# Editing a nanobody against a wheat glutaredoxin domain

The binder covers a helical surface on a glutaredoxin domain-containing protein from Triticum (wheat), where exposed valine, leucine and isoleucine side chains lie among histidines and charged residues. All structures and outcomes here are computed predictions, not laboratory measurements.

Target sequence: MVSSTNEVRRTVQERPVVVVGRPECCLAVVARHLLLRQGVNPAVLEVSYDADPATLVYALRSKDDNTKLVTDVAFPVVFVGGRLLGGLDRLITMHIAEELVPLLRQAGALWL

Starting nanobody (VHH): EVQLVESGGGLVQAGGSLRLSCVASGIAIRTLALAWYRQPPGNERDWVATIFMDLIVYADSVKGRFTVSRDNAKNTLYLQMNSLEPEDTATYYCWDVLRKIWGQGTLVTVSS

Here is the predicted structure of the unmutated complex.
Amino acid sequence: MVSSTNEVRRTVQERPVVVVGRPECCLAVVARHLLLRQGVNPAVLEVSYDADPATLVYALRSKDDNTKLVTDVAFPVVFVGGRLLGGLDRLITMHIAEELVPLLRQAGALWL
Amino acid sequence: EVQLVESGGGLVQAGGSLRLSCVASGIAIRTLALAWYRQPPGNERDWVATIFMDLIVYADSVKGRFTVSRDNAKNTLYLQMNSLEPEDTATYYCWDVLRKIWGQGTLVTVSS
């Protein structure tokens, strides 16, 4: 079951954490497990196998977000608090730096 | 400079076992997010498993048969492969998730 760009946009606006991947995106499983360990159950969405992650990210950009992702933009793509965080590598980097939990709390994903 | 070197591949009968090694140099393996991938002949690389700290996640196709472990003293990641099938024939690669560095690969051939 695949989601449209509009469904992804709506989910990103409604849920504090969203993971978007292609069908069979095994790295999205790793992202979900890392988030679950923090106490967060993200929304996980699948998009068409031939979907382009750069096109999707661009379509979902906030007008206030002038930051460009000049590094690789590859699935899985993670959104926190309605904003693009990045891929699995960014999630891991934030976790190692002990910045992930504060970000999740700021986004309303962790209330305790 | 960070380098990954795989070894332990070879020819094995169906139902047999092999243990692959991935030796890291240039950084302590305990801090790395590492993955095993495999590339069957004539096909794309497929994800096998990822390890990050105490989190280990496996692809469904290998759950229950493959086990990932780490020896920090030897700076080595292992892939224990049991109950091998001809479909497991591939070149196996170690991959650093954050630095996006591949090893050279080690060939596993499973005969029927």

Numbering runs sequentially along each chain, and residues belong to the binder unless labelled as the target's.

At the start, A33 in the CDR1 loop rests on target I92, and framework W47 lies against target C26 and V30. CDR2 meets the helices through T50, F52, D54, L55 and V57. In CDR3, V97 and L98 add nonpolar contacts, while K100 forms salt bridges with target D72 and D89. This design serves as the current lead for the first trial.

## Trial 1: T to N at position 31, L to F at position 55

Owing to these edits, the complex is predicted to weaken, and neither is kept. T31 in CDR1 only grazes target I96, while L55 sits against target H33 and L34. The variant cannot be placed reliably. Phenylalanine may fit the helix less well than leucine, but the two edits' effects cannot be separated.

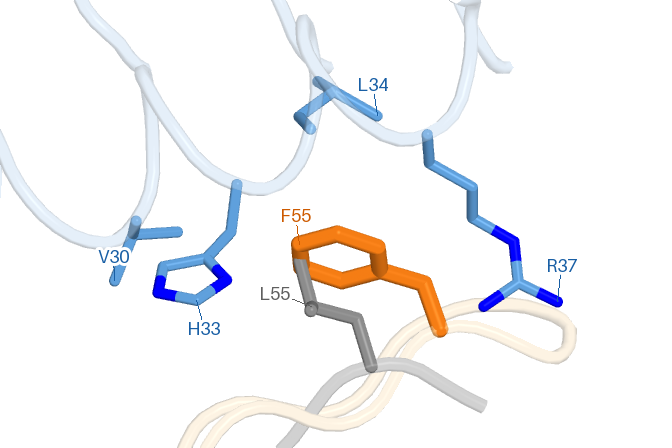
L to F at position 55, with the old side chain gray, the new one orange, and target V30, H33, L34 and R37 blue. The close-ups each come from a single predicted structure, whose polar contacts are dashed; the text goes by what most predictions agree on, which may be fewer bonds.

## Trial 2: D to Y at position 54, L to Y at position 55

What happens to predicted binding with two tyrosines is that it goes down, so the current lead stays. D54 forms a salt bridge with target R37, which uncharged tyrosine cannot reproduce. That loss is a plausible cause, although the variant's own contacts are uncertain.

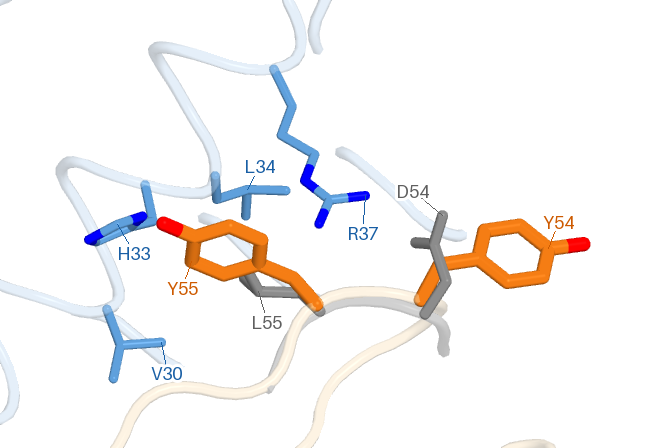
D to Y at position 54 and L to Y at position 55, overlaid on the earlier pose beside target V30, H33, L34 and R37.

## Trial 3: D to E at position 54, L to W at position 98

Once this pair is introduced, the modelled interaction weakens, and both edits are dropped. L98 lies against target D89 and I92, where tryptophan would need more room. Glutamate keeps the charge that suits target R37 but holds it farther out. With no dependable structure for the variant, either could be responsible.

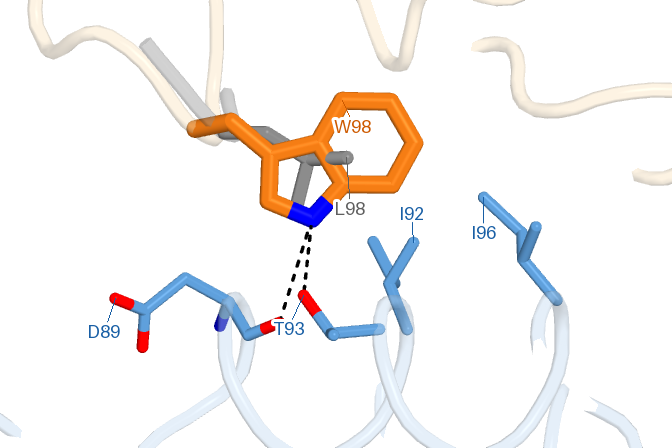
L to W at position 98, with target D89, I92, T93 and I96.

## Trial 4: D to F at position 54, L to P at position 98

Owing to these edits, the computed complex weakens, and the current lead stands. The new arrangement is unresolved, but phenylalanine has no charge to offer target R37, and proline may bend CDR3 away from target D89 and I92.

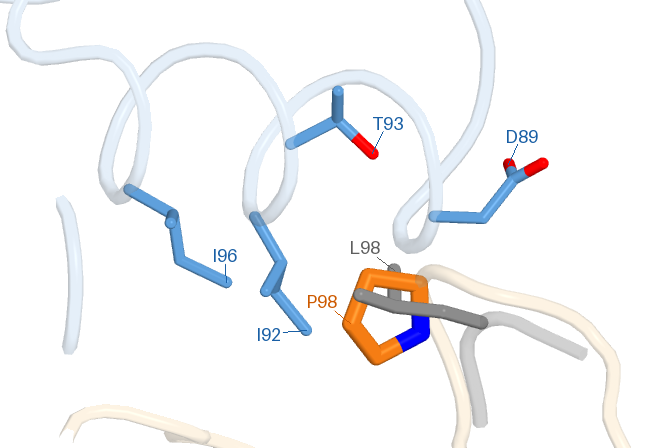
L to P at position 98, with target D89, I92, T93 and I96.

## Trial 5: A to S at position 28, M to E at position 53

With this pair, predicted binding stays about where it is, and neither edit is adopted. Position 28 in CDR1 makes no lasting contact in either form. M53 in CDR2 only brushes target H95, whereas E53 hydrogen-bonds to it and forms a salt bridge with target R37. The cost of taking a charge out of water may offset these new bonds.

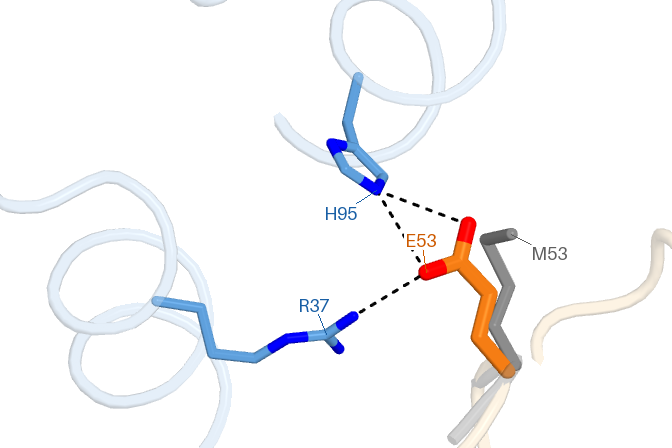
M to E at position 53, with target R37 and H95.

## Trial 6: A to S at position 28, A to F at position 33

Once these edits are introduced, the interaction is expected to weaken, so they are set aside. The variant has no trustworthy placement. Since S28 appears harmless in trial 5, suspicion falls on F33, whose ring may not fit where alanine meets target I92.

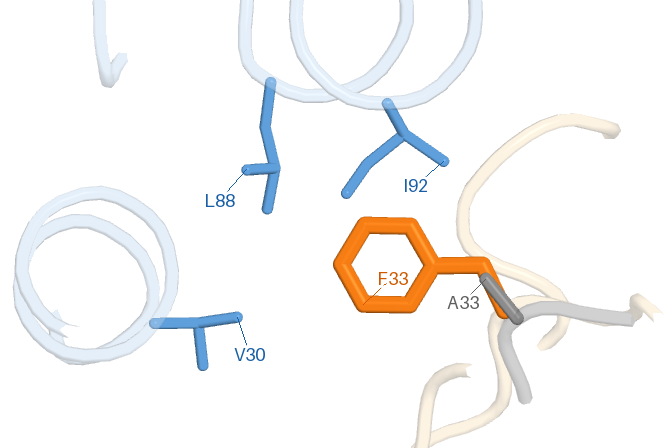
A to F at position 33, with target V30, L88 and I92.

## Trial 7: D to P at position 54, L to R at position 55

Owing to this pair, the modelled complex weakens sharply, and the current lead remains. How the variant sits is unclear. Proline removes the charge partner of target R37 and constrains the loop, while arginine replaces a nonpolar contact with target H33 and L34 and may repel target R37.

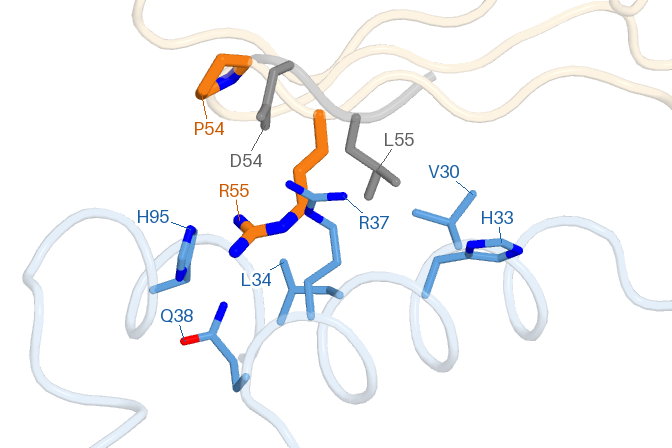
D to P at position 54 and L to R at position 55, with target H33, L34 and R37.

## Trial 8: L to S at position 32, F to L at position 52

What happens to predicted binding with these edits is that it goes up greatly, and the variant becomes the current lead. L52 keeps phenylalanine's contacts with target I92, H95 and I96 and adds target L34, suggesting that the smaller side chain settles better between the helices. Position 32 in CDR1 has no steady contact before or after, but serine could help indirectly through loop shape.

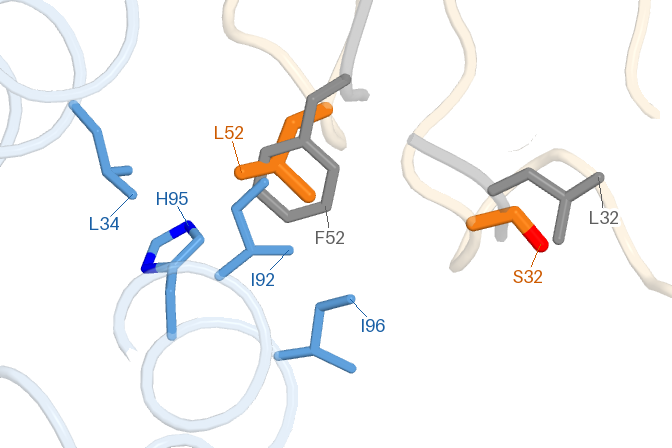
L to S at position 32 and F to L at position 52, with target L34, I92, H95 and I96.

## Trial 9: S to L at position 32, M to E at position 53

Once this pair is introduced, the computed interaction weakens, so S32 and M53 stay. In the current lead M53 rests on target I96, and E53 trades that contact for a hydrogen bond to target H95. The restored L32 still has no regular target partner. Either the trade or a shift in CDR1 could explain the loss.

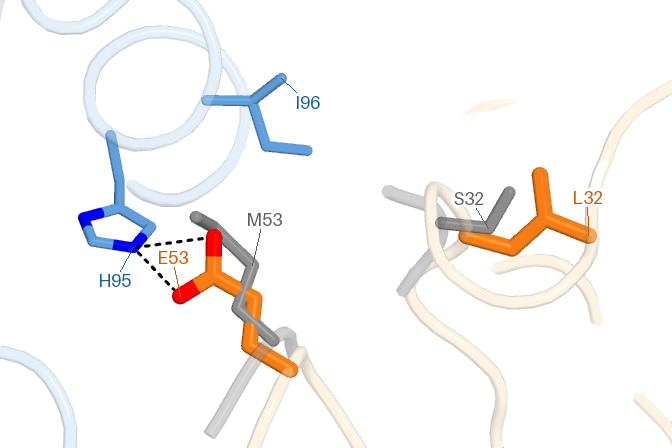
S to L at position 32 and M to E at position 53, with target H95 and I96.

## Trial 10: T to S at position 31, M to E at position 53

With these edits, the complex is predicted to hold about as before, and the current lead is retained. S31 skims target I96 as threonine does, E53 makes the same trade, and W47 gains a contact with target L27. Because E53 is tolerated here, the loss in trial 9 more likely reflects L32.

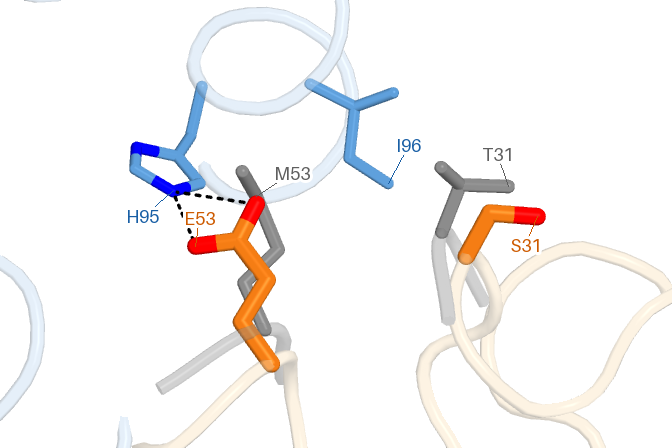
T to S at position 31 and M to E at position 53, with target H95 and I96.

## Trial 11: L to Q at position 52, L to I at position 98

What happens to expected binding with this pair is that it falls steeply, and both edits are discarded. No reliable pose emerges. Polar glutamine probably suits the space among target L34, I92, H95 and I96 poorly, though I98 could also disturb the fit against target D89 and I92.

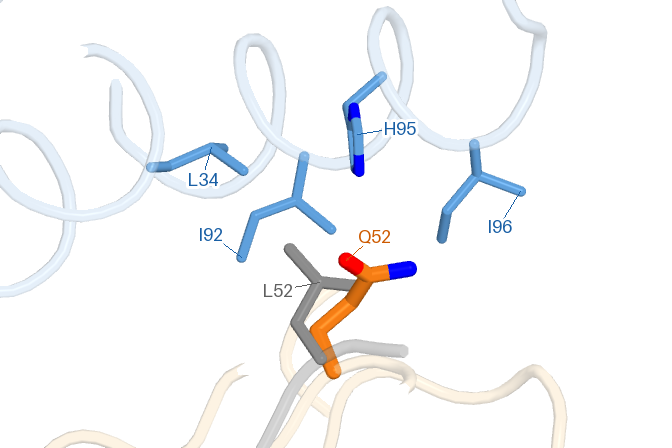
L to Q at position 52, with target L34, I92, H95 and I96.

## Trial 12: L to Q at position 55, V to L at position 57

Once these edits are introduced, the modelled interaction weakens greatly, and neither is kept. L55 and V57 together cover target V30, H33 and L34. Making one polar and the other larger may spoil that fit, but the variant's geometry is too uncertain to tell.

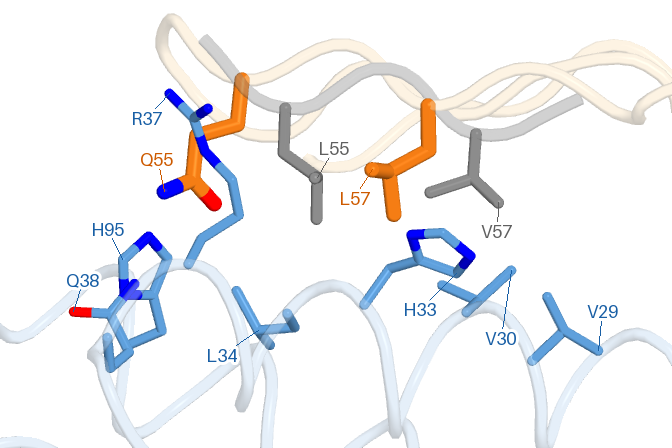
L to Q at position 55 and V to L at position 57, with target V29, V30, H33 and L34.

## Trial 13: L to F at position 52, V to P at position 57

Owing to this pair, the predicted complex weakens severely, leaving the current lead in place. The new contacts are undetermined. F52 undoes part of trial 8, and proline, which lacks a backbone hydrogen-bond donor, may distort the strand facing target V30 and H33.

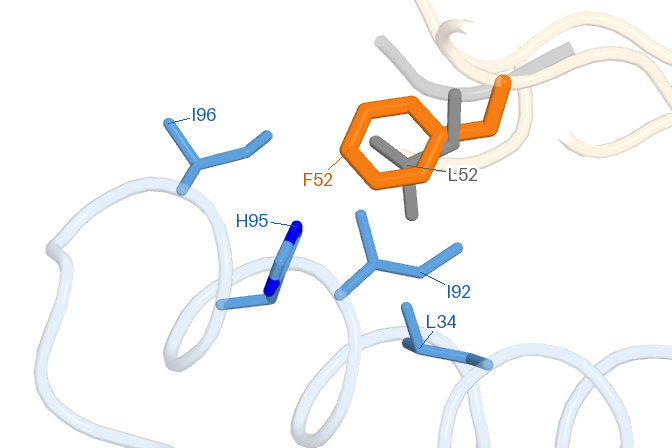
L to F at position 52, with target L34, I92, H95 and I96.

## Trial 14: I to L at position 29, L to I at position 52

With these edits, computed binding goes up, and both pass into the current lead. Neither residue at position 29 in CDR1 consistently reaches the target. I52 keeps target I92 but loses target L34, H95 and I96. The contacts do not explain the gain, and neither edit can take sole credit.

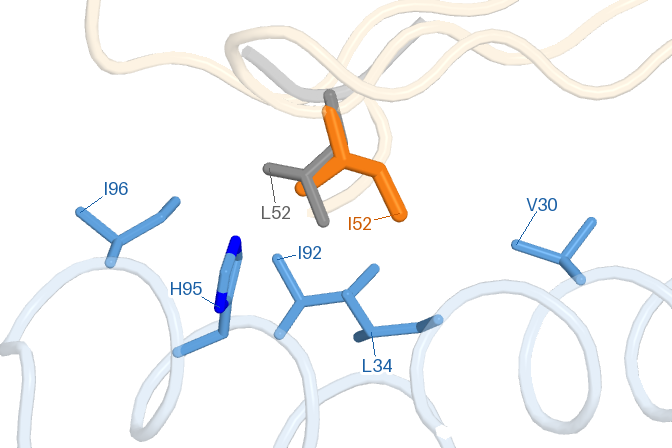
L to I at position 52, with target V30, L34, I92, H95 and I96.

## Trial 15: D to Y at position 54, L to M at position 55

Once this pair is introduced, the interaction is predicted to weaken, and the edits are dropped. L55 now contacts only target L34, whereas M55 also reaches target H33 and R37. Y54, however, makes only glancing contact with target R37. The wider packing apparently fails to repay the lost salt bridge.

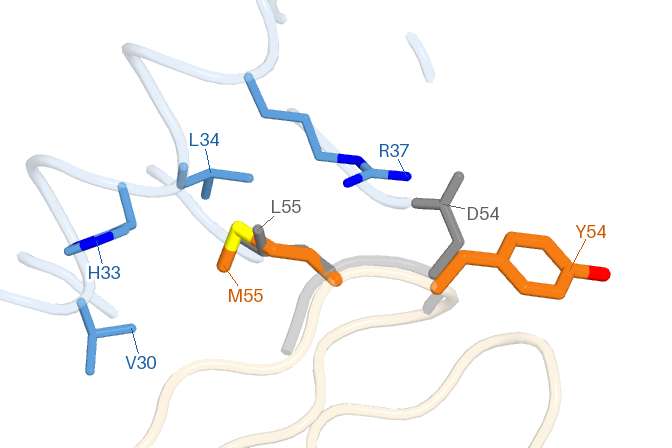
D to Y at position 54 and L to M at position 55, with target V30, H33, L34 and R37.

## Trial 16: D to E at position 54, L to Q at position 55

Owing to these edits, the modelled complex weakens, and the current lead stands. E54 loses the salt bridge despite keeping its charge, and Q55 shifts from target L34 to target R37. This suggests that the bridge depends on side-chain length or on a nonpolar neighbour holding the loop in place.

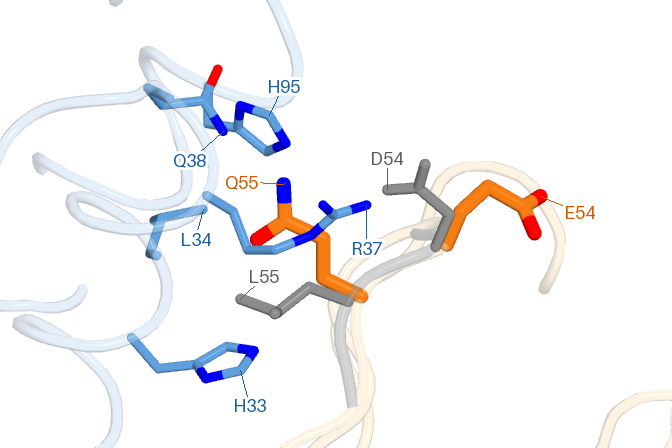
D to E at position 54 and L to Q at position 55, with target H33, L34 and R37.

## What the target wants from a binder

The best design comes from trial 14 and is predicted to bind far better than the start. It carries I to L at position 29, L to S at position 32 and F to I at position 52.

Final sequence: EVQLVESGGGLVQAGGSLRLSCVASGIALRTSALAWYRQPPGNERDWVATIIMDLIVYADSVKGRFTVSRDNAKNTLYLQMNSLEPEDTATYYCWDVLRKIWGQGTLVTVSS

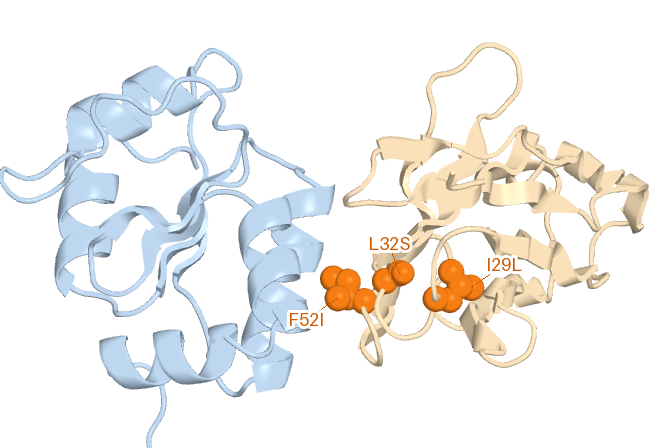
The final complex, with the target pale blue, the binder pale orange and side chains that differ from the start as orange spheres.

The predictions favor a nonpolar core flanked by salt bridges. W47, T50, L55 and V57 cover target C26, V30, H33 and L34, while A33, I52, M53 and L98 cover target I92 and I96. D54 pairs with target R37, and K100 with target D89.

The favored side chains are small at position 33, branched and aliphatic at 52, 55 and 57, aspartate at 54 and leucine at 98. Serine at 32 seems to help indirectly, and position 53 tolerates glutamate without clear gain. Because every edit is tested in a pair, these preferences remain inferences. The predictions argue against replacing D54, putting aromatic rings at 33, 55 or 98, making 52 or 55 polar, and placing proline at 54, 57 or 98.